Target, a PqqD family protein from an uncultured Eubacterium species (possibly a single domain of it): MKQTDGYLLRKVAEDYVLVPYGKRTEEVSQLITLSETAAFIYQCAGVADSLDDLVQMVCREYAADAAVVREDVCNVLTVLKTQGVLS

Starting binder, a nanobody (VHH) of 118 residues: QVKLEESGGGLVQAGGSLRLSCAASGRTDSINVVGWFRQTPGKERELVAAINWGNGNTHYADSVKGRFTISRDNAKSTVYLQMNSLKPEDTAVYYCAALSLRKTYSYWGPGTQVTVSS

Structure prediction before any mutation:
């Protein structure tokens, strides 16, 4: 999985925002707000080798059940890919 | 809260077409994406197609590209999945889901059965 170039992840109050920069600002009119968990998944997706690897990273961070984590990760990835910030 | 209701499923011959509908009601202002997922017994639920609630951008699973089209009705809170050139391997329960990056939850419909006979 690969993060789309031209976004910066910023913490704003209790949430995170993907902020476009450079040439990306010409294509993007909406900011994307993420929960802390969704932002963590986004960051890990840039370095994970597979879905299973990503799920394991999330399980280690949150000490959570793998089946529940896998569903949440898949949902977040679906949104990120549809928003165009991940491929 | 968001309520989703699927319709349009049924039995169809291979090579045929079906159009699924997903009606959304309630508070939709937090939704990022509406997606169609499918599941066969003994397998994990898989993404079929998704549409960005705001700008209408779409994303498709490789297995359905060129055959399925996701769209949204501008006048209604309804998302459609047009399924053409159906194959027996498309047989599944199809679920509509509303997904948000800001919330840790998703809303799912009860599902609609699609059966493609050879």
């Amino acid at each position: 999985m690969k993060q789309t170039d031209g976004y910066l992840l910023r913490k704003v109050a209790e949430d995170y925002v993907l902020v476009p920069y450079g040439k990306r600002t010409e294509e993007v009119s909406q900011l994307i707000t993420l929960s802390e968990t969704a932002a963590f998944i986004y960051q890990c997706a840039g370095v994970a080798d597979s879905l299973d690897d990503l799920v394991q990273m999330v399980c280690r961070e949150y000490a959570a059940d793998a089946a529940v984590v896998r569903e949440d990760v898949c949902n977040v990835l679906t949104v990120l890919k549809t928003q165009g910030v991940l491929s | 809260q968001v309520k989703l209701e699927e319709s349009g499923g049924g039995l169809v011959q291979a090579g045929g077409s079906l159009r699924l509908s997903c009606a959304a009601s309630g508070r939709t202002d937090s939704i990022n994406v509406v997606g169609w997922f499918r599941q066969t017994p003994g397998k994990e639920r898989e993404l079929v197609a998704a549409i960005n609630w705001g700008n209408g951008n779409t994303h498709y699973a490789d297995s359905v590209k060129g055959r399925f089209t996701i769209s949204r009705d501008n006048a209604k809170s309804t998302v459609y999945l047009q399924m053409n050139s159906l194959k027996p391997e498309d047989t599944a329960v199809y679920y509509c889901a509303a997904l948000s990056l800001r919330k840790t939850y998703s809303y799912w419909g009860p599902g609609t059965q699609v059966t493609v006979s050879s």

The site was largely helical. Its nonpolar center comprised target Leu34, Val76, Val79 and Leu80, with Asn75, Thr78, Lys81, Thr82 and Gln83 along a helical face, Thr33 and Ser35 toward a strand and loop, and charged Asp15 and Arg70 at the margins. The nanobody engaged it with all three complementarity-determining regions (CDRs) and part of its framework. Residues are numbered sequentially along each chain, not by an antibody convention.

All structures and binding effects described here were computed, and none was measured in a laboratory. In each round, one substitution was made in the parent, the best binder so far, and the variant was compared with it.

## Round 1: Leu101Gly

Leu101Gly, in CDR3, greatly reduced predicted binding. The leucine had nestled against target Leu34, Val76, Val79 and Leu80 while its backbone hydrogen-bonded to that of Ser35. The variant could not be placed reliably on the target. Glycine has no side chain and makes a loop more flexible, so it probably both emptied this hydrophobic patch and loosened the backbone pairing.

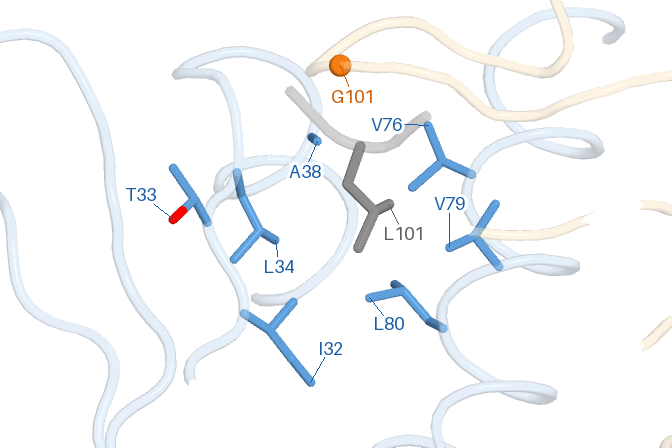
Leu101Gly overlaid on the parent's pose near target Leu34, Val76, Val79 and Leu80, with the old side chain gray, the new one orange and target residues blue. Each close-up shows one of several predicted models, with close polar atoms joined by dashes; a bond that most other predictions lack is treated as absent in the text.

## Round 2: Asn32Arg

Asn32Arg, in CDR1, was predicted to destabilize the complex severely. Asparagine had rested against target Val79, whereas arginine left the binding orientation uncertain. A long, charged side chain may be a poor neighbor for that valine, although the lone original contact hardly explains so large an effect.

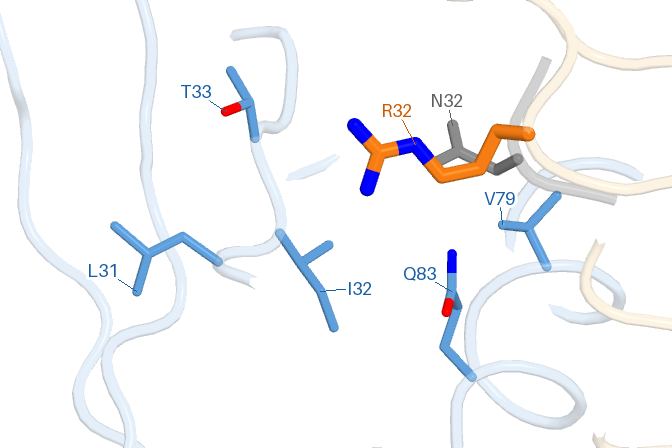
Asn32Arg overlaid on the parent's pose near target Ile32, Thr33, Val79 and Gln83.

## Round 3: Val33Ile

With Val33Ile, also in CDR1, predicted binding was essentially unchanged. Isoleucine met target Val79 and Thr82 just as valine had, although binder His59 lost touch with target Lys81. Both side chains are nonpolar and beta-branched, and the extra carbon apparently fitted without adding anything useful. The parent kept valine.

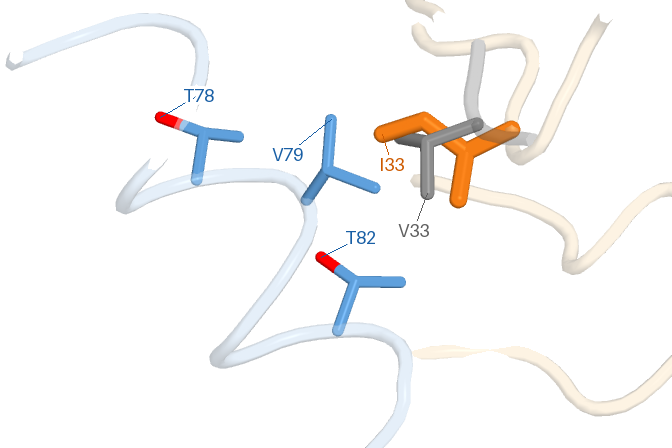
Val33Ile beside target Thr78, Val79 and Thr82.

## Round 4: Ala50Asn

Predicted affinity decreased sharply with Ala50Asn, in CDR2. The alanine methyl had lain against target Thr82, and no dependable arrangement emerged with asparagine. The likely difficulty was fitting a larger, polar amide into a space suited to a methyl group.

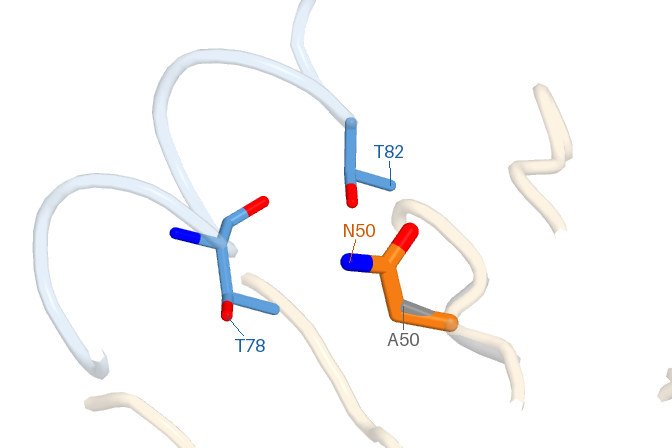
Ala50Asn overlaid on the parent's pose near target Thr78 and Thr82.

## Round 5: Ile51Leu

Ile51Leu, the next position in CDR2, left predicted binding about the same. Either residue only grazed target Thr82. Position 51 commonly faces into a nanobody's own fold, where one aliphatic isomer could plausibly replace another. With nothing gained, isoleucine stayed.

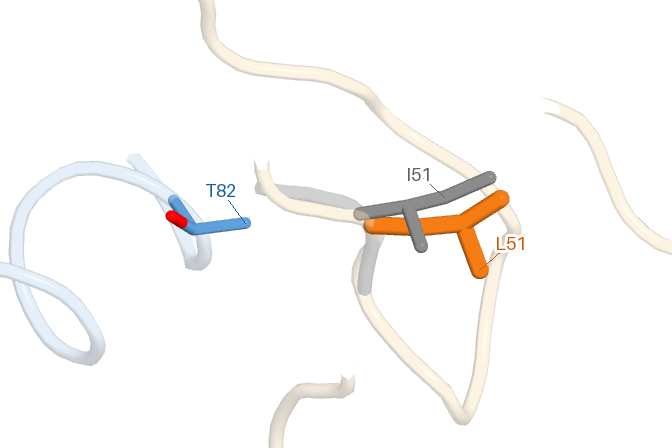
Ile51Leu near target Thr82.

## Round 6: Asn32Thr

The Asn32Thr variant was far inferior by the score. The parent's asparagine had touched target Val79, but the threonine variant had no well-defined placement. Since threonine is small and neutral, bulk and charge could not account for both this result and that of arginine. Asparagine may instead have supported a particular CDR1 conformation.

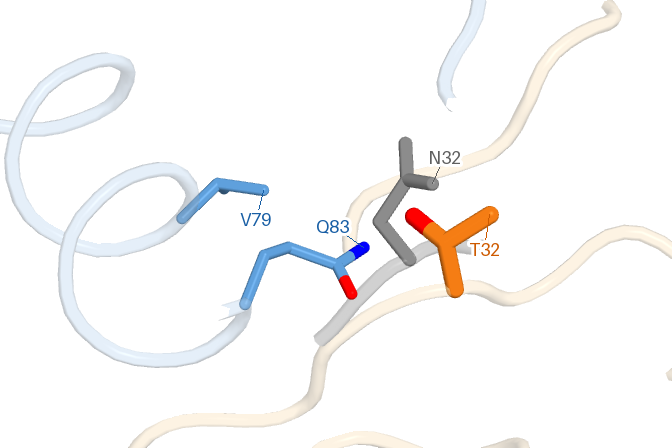
Asn32Thr overlaid on the parent's pose near target Val79 and Gln83.

## Round 7: Leu101Pro

Leu101Pro caused a steep decrease in predicted affinity, and the modelled complex became unreliable. Proline is nonpolar, but its ring cannot reach as far as leucine did toward target Leu34, Val76, Val79 and Leu80. It also restricts the backbone and lacks an amide hydrogen, either of which could have disturbed the pairing with target Ser35.

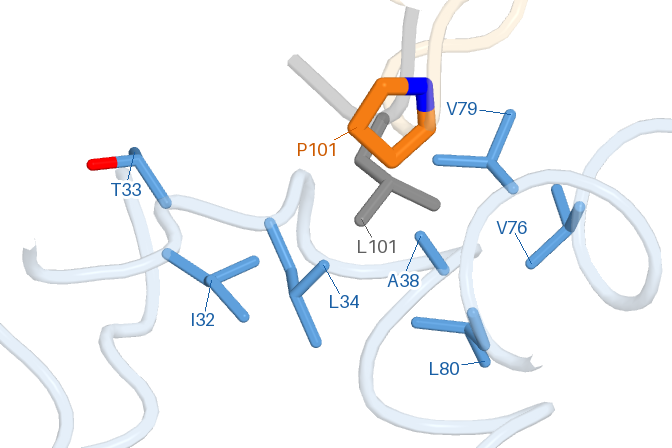
Leu101Pro among target Leu34, Val76, Val79 and Leu80.

## Round 8: Thr104Glu

Thr104Glu, in CDR3, improved predicted binding. Threonine had only brushed target Ser35 and Asp72. Glutamate hydrogen-bonded to Ser35 and to the backbone of Ala38, and lay against Thr37. These residues sit where a loop enters a helix, and exposed backbone amides at the start of a helix often welcome a carboxylate. The longer side chain probably brought such a group within reach. This variant became the parent.

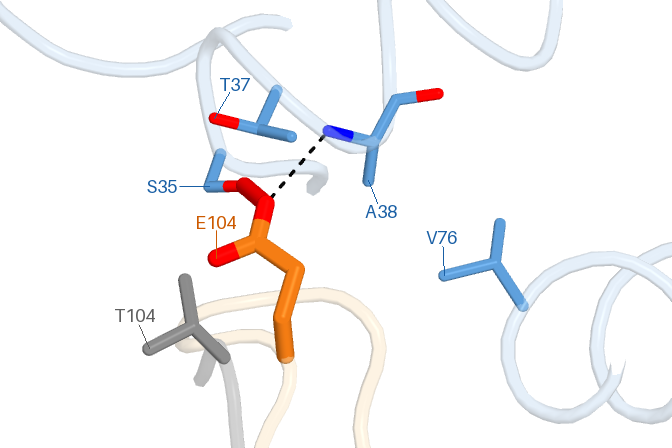
Thr104Glu beside target Ser35, Thr37 and Ala38.

## Round 9: Leu101Gly

In the Glu104 parent, Leu101Gly again reduced predicted binding drastically. Here the leucine had touched target Ala38 as well as the hydrophobic patch, and its backbone had made a further hydrogen bond to Ser35. With glycine, no trustworthy pose remained, which suggested that the new polar contacts could not substitute for a nonpolar anchor.

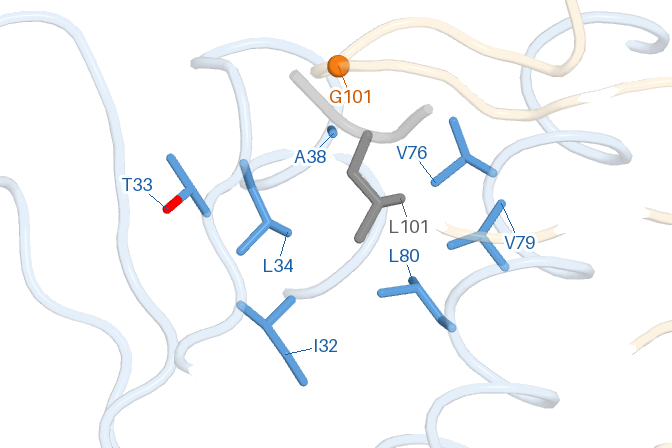
Leu101Gly overlaid on the Glu104 parent's pose near target Leu34, Ala38, Val76, Val79 and Leu80.

## Round 10: Leu101Arg

Leu101Arg was predicted to be strongly destabilizing, and the variant's position on the target was unresolved. Arginine has ample length, but it would carry a charge into leucine's place among target Leu34, Ala38, Val76, Val79 and Leu80. Taken with glycine and proline, this implied that the patch needed both reach and nonpolar character.

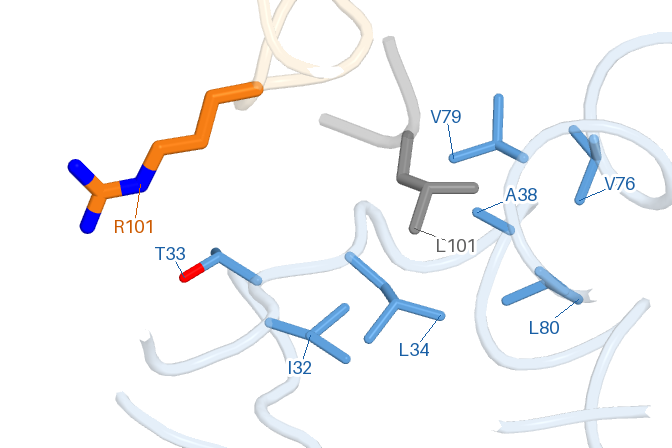
Leu101Arg overlaid on the parent's pose near target Leu34, Ala38, Val76, Val79 and Leu80.

## Round 11: Glu104Phe

By the score, Glu104Phe was much inferior to the parent. Glutamate had contacted target Thr37 and hydrogen-bonded to Ser35 and the Ala38 backbone, while phenylalanine gave no credible complex. Its ring cannot replace those bonds. Because the earlier threonine had managed without them, crowding by the ring probably contributed too.

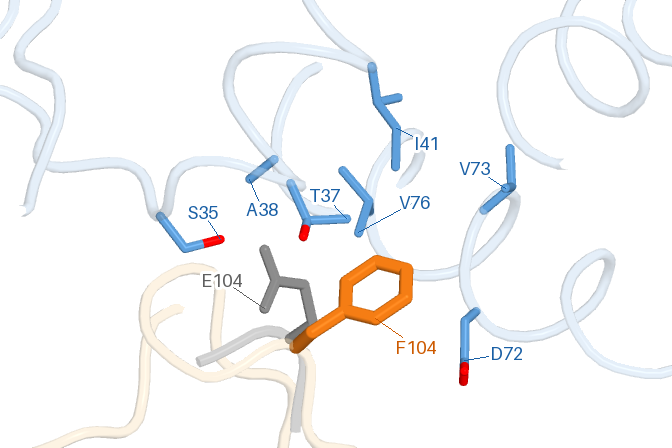
Glu104Phe near target Ser35, Thr37, Ala38 and Asp72.

## Round 12: Ile51Pro

Predicted binding fell a long way with Ile51Pro. Isoleucine had made only glancing contact with target Thr82, so lost contacts do not explain why the variant lacked a convincing pose. Given that leucine was tolerated, proline more likely distorted the strand leading into CDR2, displacing the neighboring binder residues Ala50 and Asn52.

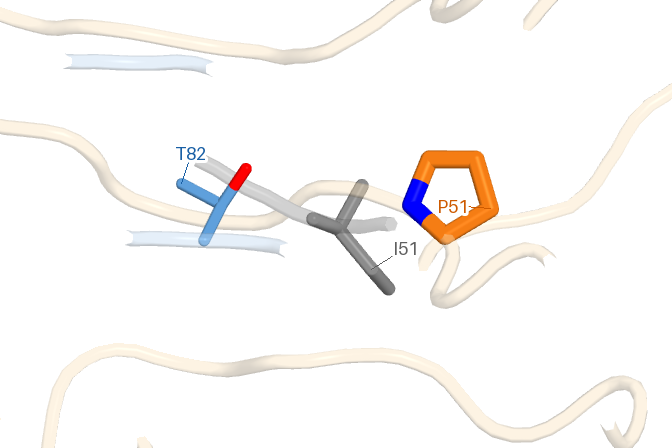
Ile51Pro near target Thr82.

## Round 13: Leu99Trp

Leu99Trp, in CDR3, markedly decreased predicted affinity. Leucine had fitted against Asn75, Thr78 and Val79 on the target helix, and the tryptophan variant could not be docked with any certainty. Although also hydrophobic, the broad, rigid indole was probably too large for the space between loop and helix.

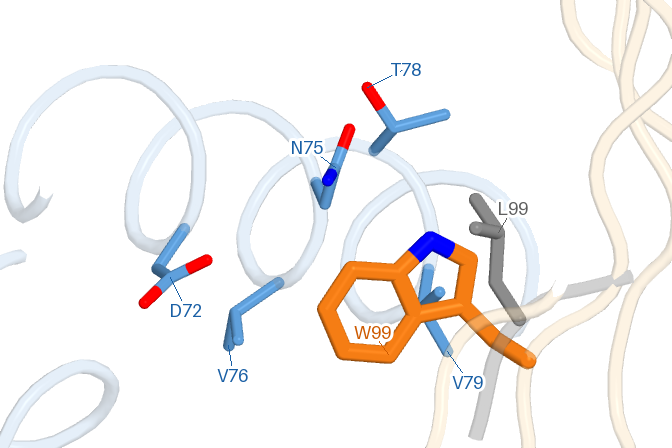
Leu99Trp beside target Asn75, Thr78 and Val79.

## Round 14: Asn52Asp

Asn52Asp, in CDR2, was predicted to stabilize the complex. Both residues hydrogen-bonded to target Gln83, so no new contact accounted for the gain. Aspartate has nearly the shape of asparagine, and its charged carboxylate may have been a better acceptor for the glutamine amide. The variant became the parent, now carrying Asp52 and Glu104.

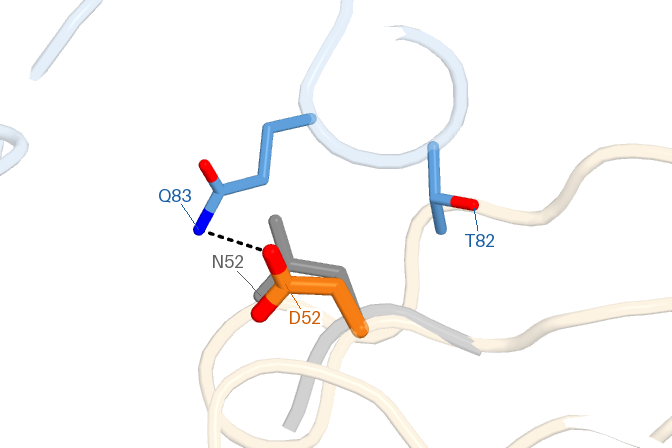
Asn52Asp beside target Thr82 and Gln83.

## Round 15: Asn32Trp

With Asn32Trp, predicted binding was heavily reduced. Tryptophan touched target Thr33 instead of asparagine's partner, Val79, and binder Phe37 in the framework came into contact with target Thr78. These new contacts evidently did not compensate. Three very different replacements had now fared poorly, consistent with a specific need for asparagine's geometry.

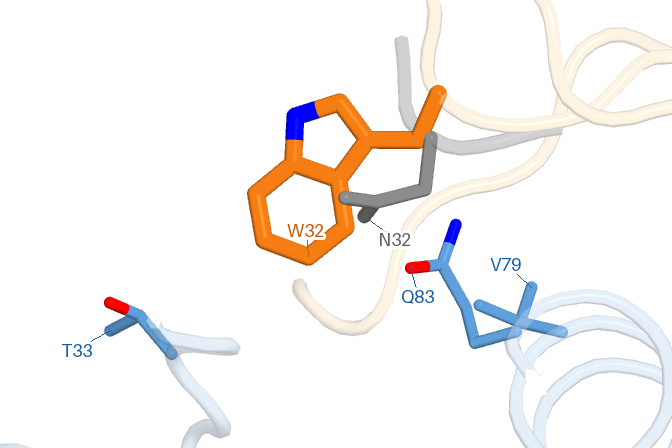
Asn32Trp near target Thr33, Val79 and Gln83.

## Round 16: Glu104Tyr

Glu104Tyr was predicted to destabilize the complex greatly, leaving its arrangement in doubt. In this parent's model, glutamate contacted target Thr37 but no longer showed the earlier hydrogen bonds, so those bonds were less than certain. Tyrosine fared like phenylalanine despite its hydroxyl, which suggested that an aromatic ring was ill suited to the start of this helix.

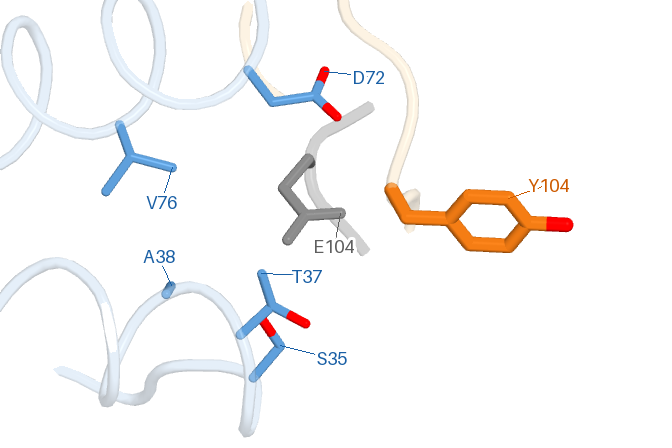
Glu104Tyr overlaid on the parent's pose near target Ser35, Thr37, Ala38 and Asp72.

## Round 17: Leu99Phe

Leu99Phe proved far inferior by the score. Phenylalanine kept leucine's contacts with target Asn75 and Val79 but lost Thr78. Elsewhere, binder Asn32 parted from target Val79 and binder Leu101 from target Ala38, while binder Glu104 came to rest against target Ser35. The ring seemed to have shifted the surrounding interface, in keeping with the poor fit inferred for tryptophan.

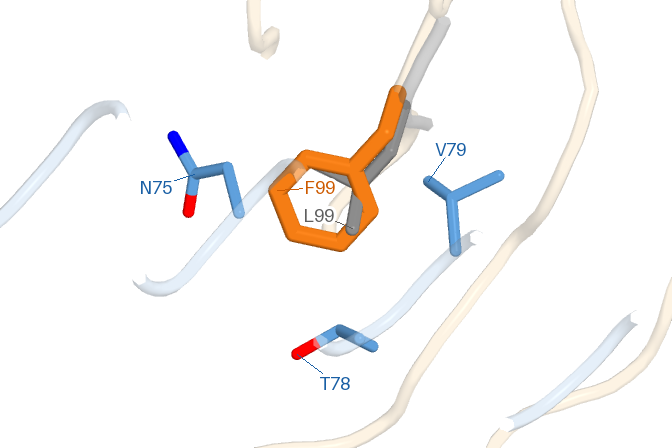
Leu99Phe beside target Asn75, Thr78 and Val79.

## Round 18: Leu101Gly

When Leu101Gly was made in the parent carrying both acidic substitutions, predicted affinity again decreased steeply. The leucine had still filled the hydrophobic patch and held target Ser35 through its backbone, and the glycine variant once more had no reliable placement. The dependence on this side chain had thus persisted through every parent.

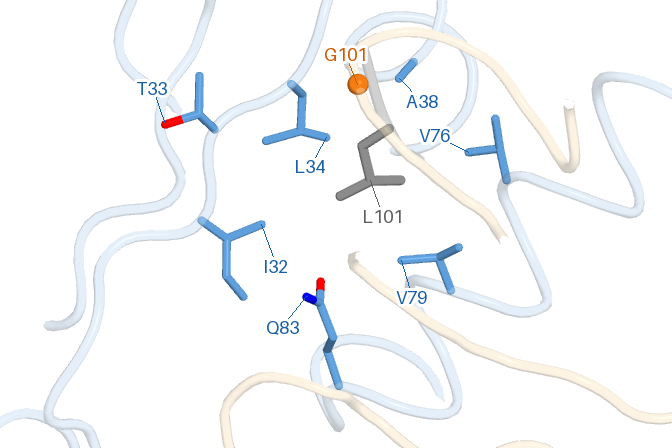
Leu101Gly overlaid on the Asp52/Glu104 parent's pose near target Leu34, Ala38, Val76 and Val79.

## Round 19: Asp52Tyr

Asp52Tyr brought a large reduction in predicted binding. Aspartate had hydrogen-bonded to target Gln83, whereas tyrosine yielded no clear binding mode. Its hydroxyl can form hydrogen bonds, but lies much farther from the backbone, beyond a bulky ring. Since neutral asparagine had also served here, size and geometry probably mattered more than the lost charge.

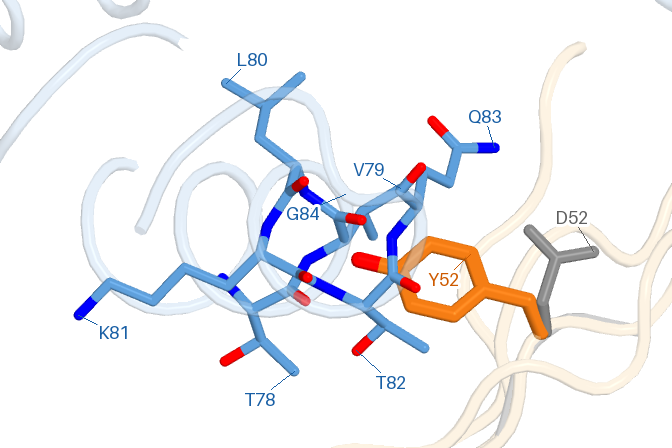
Asp52Tyr overlaid on the parent's pose near target Lys81, Thr82 and Gln83.

## The resulting design

The best design was Asn52Asp/Thr104Glu: QVKLEESGGGLVQAGGSLRLSCAASGRTDSINVVGWFRQTPGKERELVAAIDWGNGNTHYADSVKGRFTISRDNAKSTVYLQMNSLKPEDTAVYYCAALSLRKEYSYWGPGTQVTVSS

It was far superior to the starting nanobody by the score, although its predicted interface was only moderately confident.

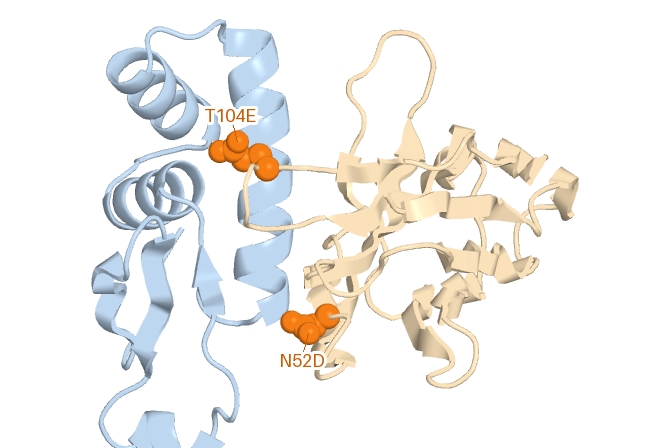
The whole final complex, with the target pale blue, the binder pale orange and the substituted side chains, Asp52 and Glu104, as orange spheres.

## What the target wanted from a binder

The predictions favored a closely fitted aliphatic center. Binder Leu101 filled the patch of target Leu34, Ala38, Val76, Val79 and Leu80 and paired its backbone with Ser35, while binder Leu99 covered target Asn75, Thr78 and Val79. Around target Val79 and Thr82, they favored asparagine at binder position 32, valine or isoleucine at 33, and alanine over asparagine at 50.

At the edges, the preference was for carboxylates of suitable length: a short aspartate at 52 facing target Gln83, and a longer glutamate at 104 beside target Thr37. The modelled salt bridges from binder Glu44 to target Arg70 and from binder Arg102 to target Asp15 persisted but were never tested, nor were the contacts of binder Leu47 and His59 with the helix.

The computed results argued against glycine, proline or arginine at 101, proline at 51, arginine or threonine at 32, and aromatic rings at 32, 52, 99 and 104. Overall, they favored preserving the compact nonpolar center and adjusting the polar groups around it.